Target, the DNA mismatch repair protein MutS from Oscillospiraceae (possibly one domain of it): MKITRKSSSTLSVDIHGMREREAKFRLESLIENGSADITRLEIIHGFNGGTVLQSLVRSGLEAKRIKEIRPGDNSGQTIIILKQGEK
Starting binder, a minibinder of 94 residues: GDELEAELARKNILDKAKDFFAAAVDGEEVDEEKLEEIARELISAARELYPKNPEEMRGALARLEDFLALKLLERGQEEKAEAFQKIFERIAKQ

This is the structural model for those sequences.
Amino acid sequence: MKITRKSSSTLSVDIHGMREREAKFRLESLIENGSADITRLEIIHGFNGGTVLQSLVRSGLEAKRIKEIRPGDNSGQTIIILKQGEK
Amino acid sequence: GDELEAELARKNILDKAKDFFAAAVDGEEVDEEKLEEIARELISAARELYPKNPEEMRGALARLEDFLALKLLERGQEEKAEAFQKIFERIAKQ
């Protein structure tokens, strides 16, 4: 899983090619343990290898910090909006 | 957070991680040889924790990689975080 900081509040997270169970575990851990300042995740999950990772990110994550999930710029990307770390 | 930190402390991995952060923050440039040495020590320590459960070991290694990369990113060490993840993943596959 490749993590890149795009701004003071945004991480880019590349999970393409990962197995679904591993991607779920690592994303949920990242969301729960990440800095309170991070409020936006840009998830790169791909599309050509099937939709398993897209479906996981868009409907399969179980983390209390998630405020909203939106489609990204293309079918291989999803945007996760996080609650402020204190809430 | 706290749960991960408690696990690391139980096996002295936290001390190794602290040494890694000190070395990573003190230098202004990426020192890949130092990052590799620390990654090998961390991976070796984690493998001793889970010698007969490869799935649990893989999970622990993945959490450790992500936790340390995040800590570097929080300190503005973006080049070091990227280099660390590449090195860590390469060694973890060995």

The binding effects described here come from structure-based predictions; none has been measured.

The site on the target combines a helix, a strand and the loops beside them. The helix offers Phe25 and Leu30 as greasy surface, with Glu22, Arg26, Ser29, Glu32 and Asn33 as polar or charged neighbors. The strand brings Lys2, Ile3, Thr4 and Arg5, and the loops add Met1, Gly34, Ser35 and Ile38.

The binder meets this surface mostly with its helix 4. In the starting model, the binder's Ala62 and Arg63 lie against the target's Arg26 and Phe25, while its Glu65 and Asp66 form salt bridges with Arg26. Farther along, its Leu70 covers the target's Leu30, and its Leu73 touches Ile3. Helix 5 adds binder residues Glu82, Gln85 and Glu89, which reach the target's Lys2, Ile3 and Met1. Each mutant below is compared with the best design so far, which at first is this starting binder.

## Mutant E55W/Q85W

What E55W/Q85W produces, where the target is concerned, is predicted to be weaker binding, so the best design so far stays unchanged. Before the change, the binder's Glu55, in helix 4, forms a salt bridge with the target's Arg21, and its Gln85, in helix 5, hydrogen-bonds to the backbone of Ile3. The mutant's pose is too uncertain to show what replaces them. One plausible factor is that tryptophan has no negative charge to offer Arg21, but the two mutations are not separated.

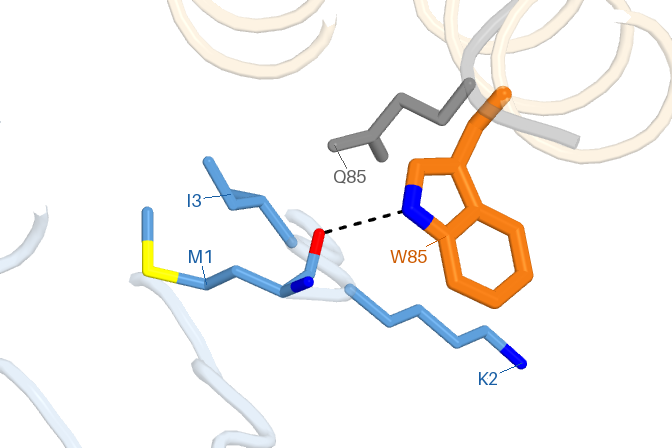
Q85W in close-up, with the old side chain in gray, the new one in orange, and the target's Met1, Lys2 and Ile3 in blue. Here and below, any dashes link polar atoms that lie close in one sampled model; the text counts only contacts that most of the models share.

## Mutant A62W/E74T/Q85F

The complex formed by the target and the binder bearing A62W/E74T/Q85F is likely looser than with the best design so far, which is kept. In helix 4, the binder's Ala62 rests against the target's Arg26 and its Glu74 against Ser35; in helix 5, its Gln85 bonds to the backbone of Ile3. No trustworthy placement emerges for the new side chains. Phenylalanine cannot hydrogen-bond through its side chain as glutamine does, which may contribute, though any of the three mutations could be responsible.

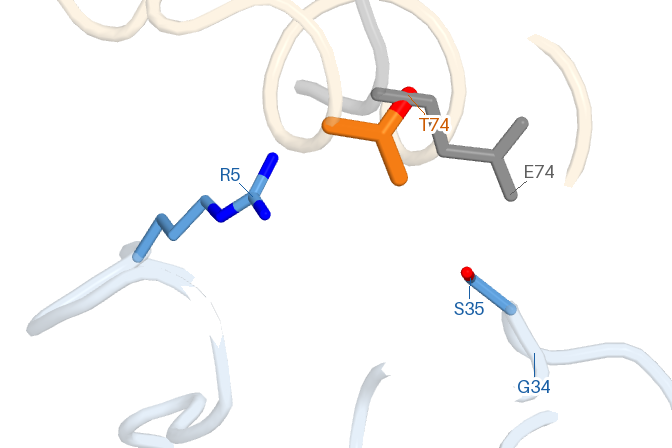
E74T laid onto the earlier design's pose, near the target's Arg5, Gly34 and Ser35.

## Mutant D66E/Q85E

In the D66E/Q85E variant, the interaction with the target is predicted to be weakened, and the mutant is set aside. The binder's Asp66, in helix 4, touches the target's Met1 and Ile3 and forms a salt bridge with Arg26. Its Gln85 again supplies the hydrogen bond to Ile3's backbone. Both replacements are modest: D66E keeps the charge but lengthens the side chain, while Q85E keeps the size but adds a charge. With the new pose unreliable, the contacts do not explain the loss.

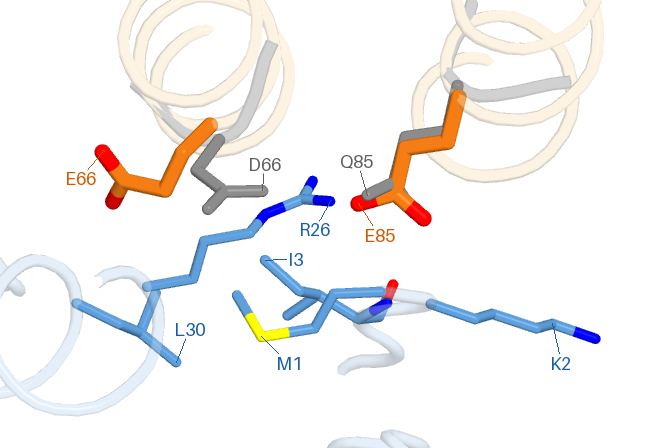
D66E and Q85E laid onto the earlier design's pose, with the target's Met1, Lys2, Ile3, Arg26 and Leu30.

## Mutant E82K

What E82K produces, where the target is concerned, is expected to be essentially unaltered binding; the best design so far remains in place. The binder's Glu82, in helix 5, forms a salt bridge with the target's Lys2. Lysine carries the same charge as Lys2, and the model shows no lasting contact for it. Meanwhile, the side chain of the binder's Glu74 gains a hydrogen bond to the backbone of Ser35. That gain may offset the lost salt bridge, although the model cannot prove the trade.

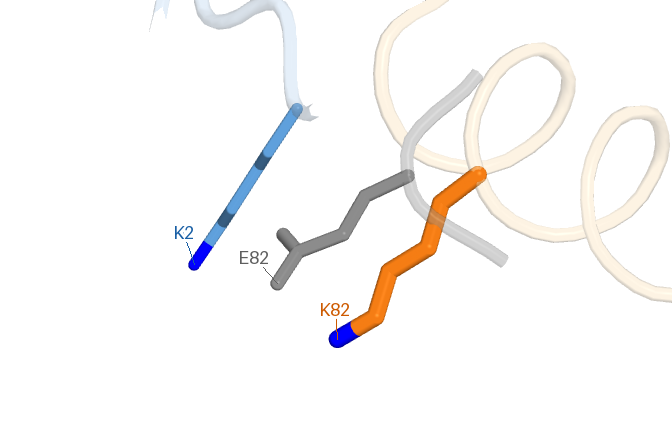
E82K in close-up, beside the target's Lys2.

## Mutant E89F

The complex formed by the target and the binder bearing E89F is likely looser than with the best design so far, so the mutation is not kept. Glu89 lies in the binder's helix 5, where its side chain hydrogen-bonds to the backbone of the target's Met1. Phenylalanine's side chain has no polar group to make that bond. Since this mutation stands alone, the predicted loss belongs to it, and the missing hydrogen bond is a reasonable explanation. The mutant's own contacts, however, cannot be read with confidence.

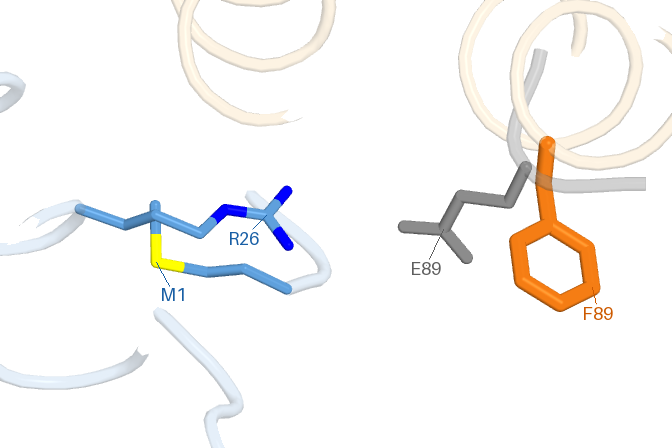
E89F in close-up, with the target's Met1 and Arg26.

## Mutant R63I/E65R/D66N

In the R63I/E65R/D66N variant, the interaction with the target is predicted to be weakened; the best design so far is unchanged. All three positions are in the binder's helix 4. Arg63 lies against the target's Phe25, while Glu65 and Asp66 both form salt bridges with Arg26. E65R puts a positive charge where a negative one faced Arg26, and D66N removes another negative charge. Lost charge pairing probably matters, but the pose is unclear and the share of each mutation is unknown.

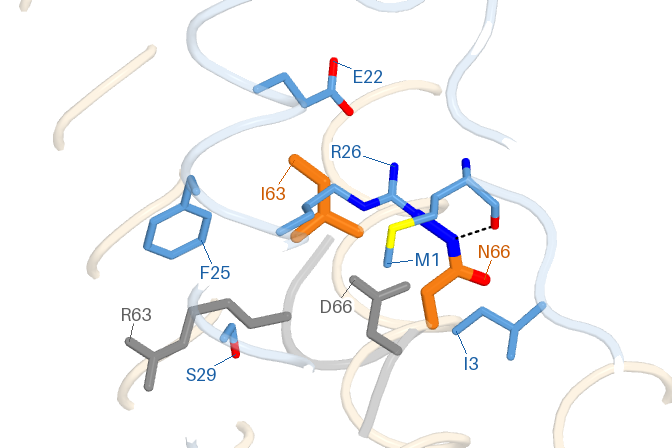
D66N and R63I in close-up, among the target's Met1, Ile3, Glu22, Phe25, Arg26 and Ser29.

## Mutant E65S/Q85L/E89D

What E65S/Q85L/E89D produces, where the target is concerned, is predicted to be weaker binding, and none of the mutations is carried forward. The binder's Glu65, in helix 4, pairs with the target's Arg26. In helix 5, its Gln85 and Glu89 hydrogen-bond to the backbones of Ile3 and Met1. Serine lacks the charge for the first contact and leucine the polar group for the second, whereas aspartate is only shorter than glutamate. These losses may add up, but no dependable pose shows how.

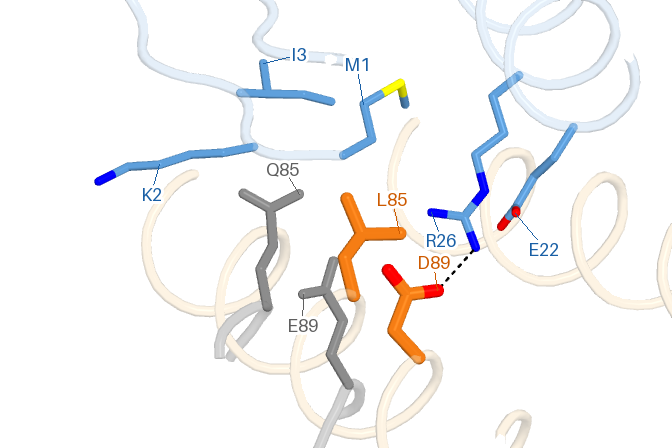
Q85L and E89D in close-up, with the target's Met1, Lys2, Ile3, Glu22 and Arg26.

## Mutant A62Q/L73R

The complex formed by the target and the binder bearing A62Q/L73R is likely looser than with the best design so far, which stays as it was. Both residues are in helix 4. The binder's Ala62 rests on the target's Arg26; its Leu73 covers Ile3 and uses its own backbone to hydrogen-bond with Arg5. Arginine at 73 brings a positive charge close to Arg5, a likely source of repulsion. The new arrangement is not resolved, and A62Q may also play a part.

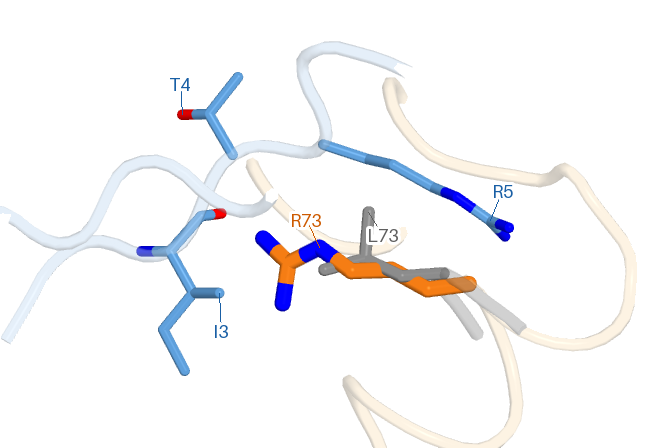
L73R laid onto the earlier design's pose, near the target's Ile3, Thr4 and Arg5.

## Mutant R63Y

In the R63Y variant, the interaction with the target is predicted to be greatly strengthened, and this mutant becomes the best design so far. In helix 4, the binder's Arg63 touched only the target's Phe25. Tyr63 lies against both Phe25 and Ser29 and hydrogen-bonds with Asn33. Around it, the binder's Phe67 and Leu70 now reach Asn33, and Lys71 hydrogen-bonds to that residue's backbone. Tyrosine probably suits this spot because it pairs an aromatic ring with a polar hydroxyl, matching a surface that is both greasy and polar.

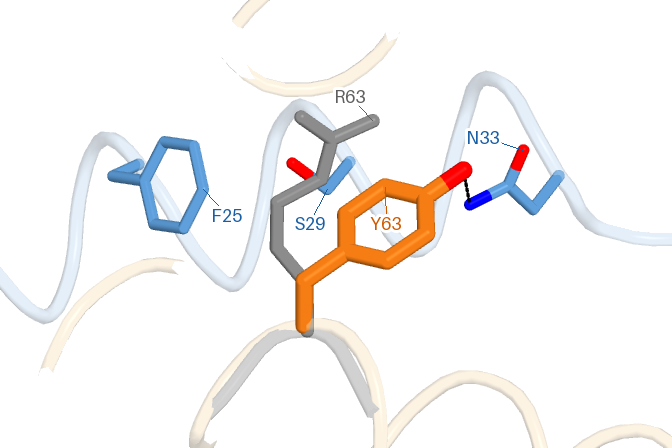
R63Y in close-up, with the target's Phe25, Ser29 and Asn33.

## Mutant A62F/F67Y/Q85K

What A62F/F67Y/Q85K produces, where the target is concerned, is predicted to be much weaker binding, so the R63Y design is retained. In that design, the binder's Ala62 and Phe67, in helix 4, lie against the target's Arg26 and Asn33, and Gln85, in helix 5, bonds to Ile3's backbone. The mutant's contacts are not reliably modelled. Lysine at 85 would place a positive charge near the target's Lys2, which may hurt, but the three mutations cannot be told apart here.

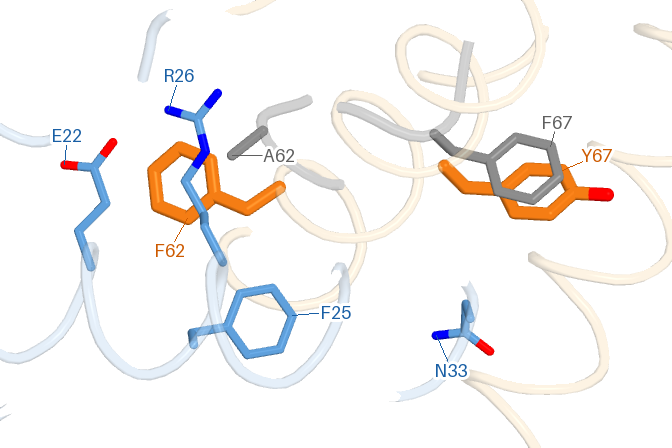
A62F and F67Y in close-up, with the target's Glu22, Phe25, Arg26 and Asn33.

## Mutant E78N/Q85K

The complex formed by the target and the binder bearing E78N/Q85K is likely much looser than with the best design so far, and neither mutation is kept. Both are in helix 5. The binder's Glu78 makes only slight contact with the target's Arg5, whereas Gln85 holds its hydrogen bond to Ile3's backbone. As before, lysine's charge near Lys2 is a possible problem. Asparagine also removes a negative charge near Arg5, and the uncertain pose leaves the two effects tangled.

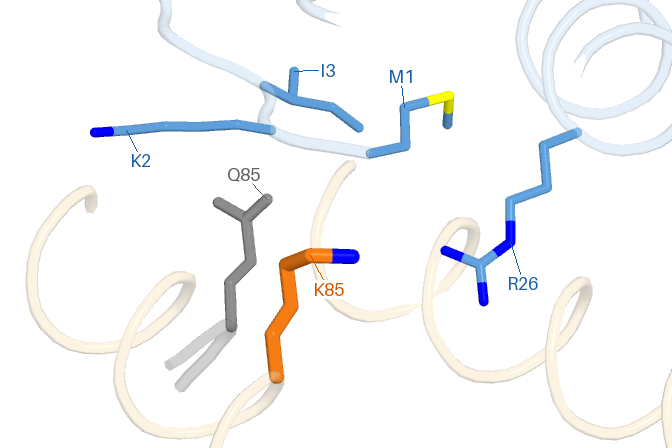
Q85K in close-up, with the target's Met1, Lys2, Ile3 and Arg26.

## Mutant G1V/F67W/R75K

In the G1V/F67W/R75K variant, the interaction with the target is predicted to be preserved, with no real gain, so the best design so far stands. The binder's Gly1, in a loop, has no stable contact, but Val1 settles against the target's Phe25 and Ser29. In helix 4, Trp67 keeps Phe67's place against Asn33, and Lys75 grazes Arg5 just as Arg75 did. Two conservative swaps fit a small effect; why valine's added contacts bring no benefit is not evident.

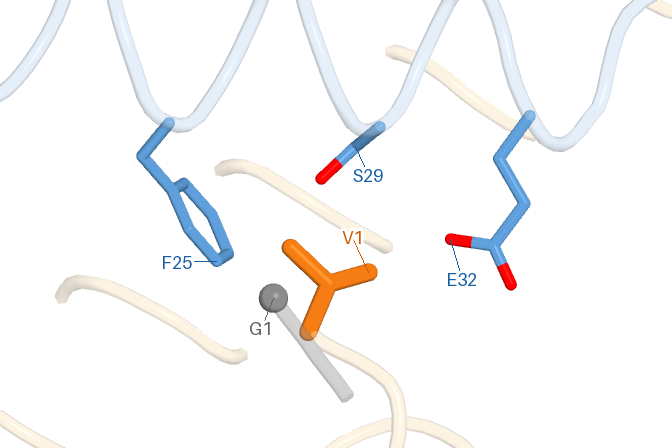
G1V in close-up, with the target's Phe25, Ser29 and Glu32.

## Mutant G59L/L73A/E78N

What G59L/L73A/E78N produces, where the target is concerned, is predicted to be tighter binding, and all three mutations join the best design so far. In helix 4, Gly59 only grazed the target's Phe25, while Leu59 rests firmly on it. Ala73 still touches Ile3 but gives up Leu73's contact with Thr4 and backbone hydrogen bond to Arg5. In helix 5, Asn78 touches Thr4 and Arg5 and hydrogen-bonds to Arg5's backbone, where Glu78 had little contact.

Elsewhere, the binder's Gln85 gains a hydrogen bond to Met1's backbone, Glu65 loses its salt bridge with Arg26, and Asp66 leaves Ile3. The added greasy and polar contacts plausibly outweigh these losses, but the credit belongs to the group.

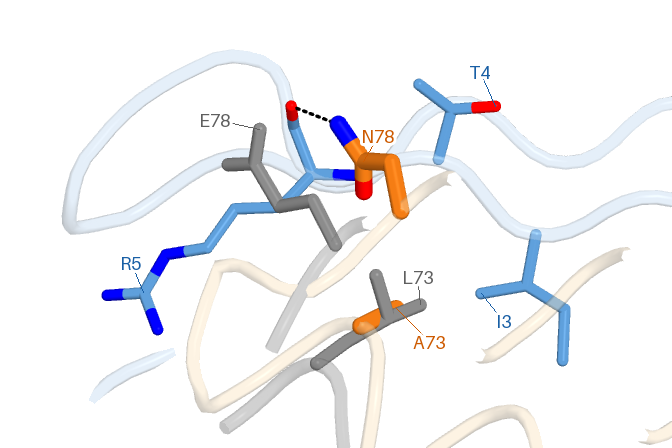
L73A and E78N in close-up, with the target's Ile3, Thr4 and Arg5.

## Mutant L70I

The complex formed by the target and the binder bearing L70I is likely much looser than with the best design so far, which keeps its leucine. In the binder's helix 4, Leu70 lies against the target's Leu30 and Asn33. Ile70 holds on to Leu30 and reaches Ile3, but leaves Asn33. The binder's Glu65 even regains its salt bridge with Arg26. Isoleucine is equally greasy but differently shaped, so a poorer fit is likely, though the contacts alone do not account for so large a drop.

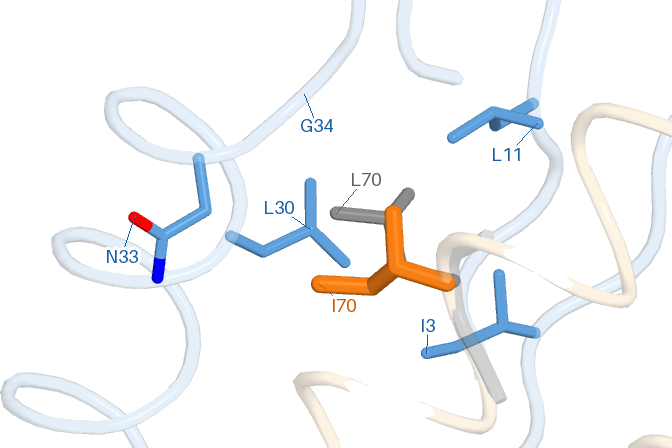
L70I in close-up, with the target's Ile3, Leu11, Leu30, Asn33 and Gly34.

## Mutant V25A/R75K

In the V25A/R75K variant, the interaction with the target is predicted to be strengthened, and both mutations are carried forward. The binder's residue 25, in helix 2, has no steady contact with the target before or after the change, and residue 75, in helix 4, still only skims Arg5. Elsewhere, the binder's Leu4 now covers the target's Phe25, while its Asp2 and Glu5 come near Glu32, an unfavorable meeting of like charges. Leu4's contact may help, but nothing at the mutated positions explains the gain.

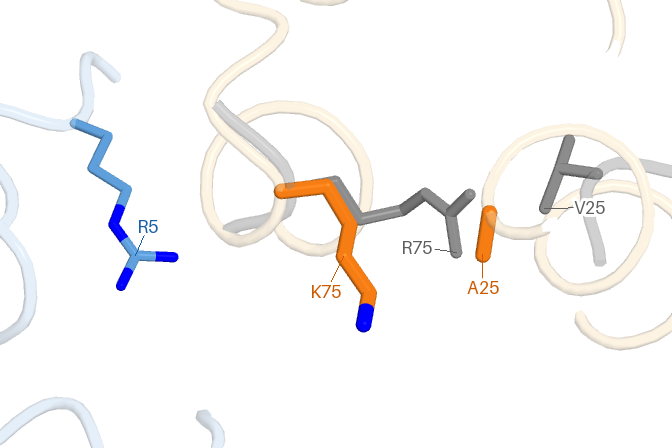
R75K and V25A in close-up, with the target's Arg5.

## Mutant Y63F/Q85K

What Y63F/Q85K produces, where the target is concerned, is predicted to be weaker binding, so Tyr63 and Gln85 remain. Phe63, in the binder's helix 4, still lies against the target's Phe25, Ser29 and Asn33 but, without a hydroxyl, loses the hydrogen bond to Asn33. In helix 5, Lys85 replaces Gln85's hydrogen bond to Met1's backbone with contacts to Met1 and Lys2. The binder's Glu82 touches Lys2 but no longer forms a salt bridge with it. Lost polar contacts probably contribute, in unknown proportions.

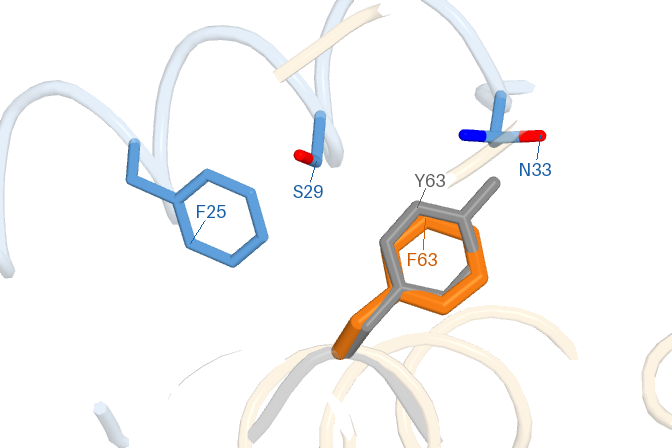
Y63F in close-up, with the target's Phe25, Ser29 and Asn33.

## Mutant A62F

The complex formed by the target and the binder bearing A62F is likely no different from that of the best design so far, which is left as it was. The binder's Ala62, in helix 4, rests against the target's Arg26; Phe62 touches Arg26 and also Glu22. The larger ring finds room and extra contact, yet no gain is predicted. Perhaps a greasy ring beside two charged residues earns little.

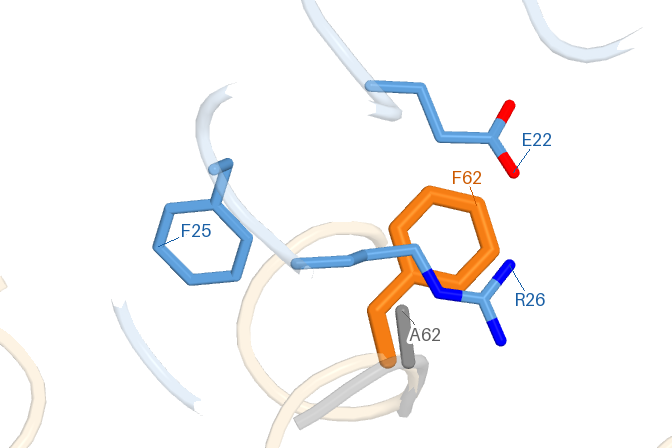
A62F in close-up, with the target's Glu22, Phe25 and Arg26.

## The final design

The overall best by prediction is the design carrying V25A, G59L, R63Y, L73A, R75K and E78N, expected to bind far more tightly than the starting binder.

Final binder: GDELEAELARKNILDKAKDFFAAAADGEEVDEEKLEEIARELISAARELYPKNPEEMRLALAYLEDFLALKLAEKGQNEKAEAFQKIFERIAKQ

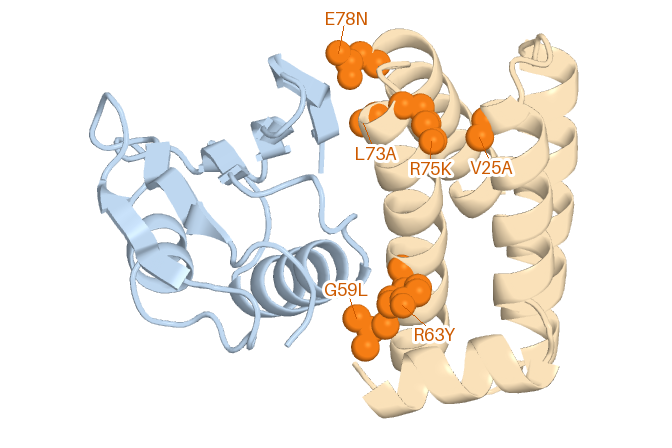
The whole final complex, with the target in pale blue, the binder in pale orange, and the side chains that differ from the start as orange spheres.

## What this target wants from a binder

The predictions favor a binder whose helix 4 carries most of the interface. Position 63 is the clearest lesson: tyrosine suits the target's Phe25, Ser29 and Asn33, with both its ring and its hydroxyl in use. Leucine belongs at 70, against Leu30 and Asn33; even isoleucine is predicted to cost a great deal. Leucine at 59 adds cover over Phe25, and alanine suffices at 73, but both arrived with E78N, so their separate worth is unknown. Position 62 tolerates alanine or phenylalanine.

Near the target's Arg26, acidic residues at 65 and 66 look sensible, though changes there were tried only in company. On helix 5, asparagine at 78 can reach Arg5's backbone, and glutamine at 85 seems worth keeping: every combination that replaced it was predicted to be weaker, but never in isolation. Glu89 also merits caution, since E89F alone was predicted to weaken the starting design. Glu82's salt bridge with Lys2 appears dispensable.

What to avoid is a positive charge facing Arg26 or Arg5, a lysine at 85, and further negative charge near the target's Glu32, where the final binder's Asp2 and Glu5 already sit uncomfortably close.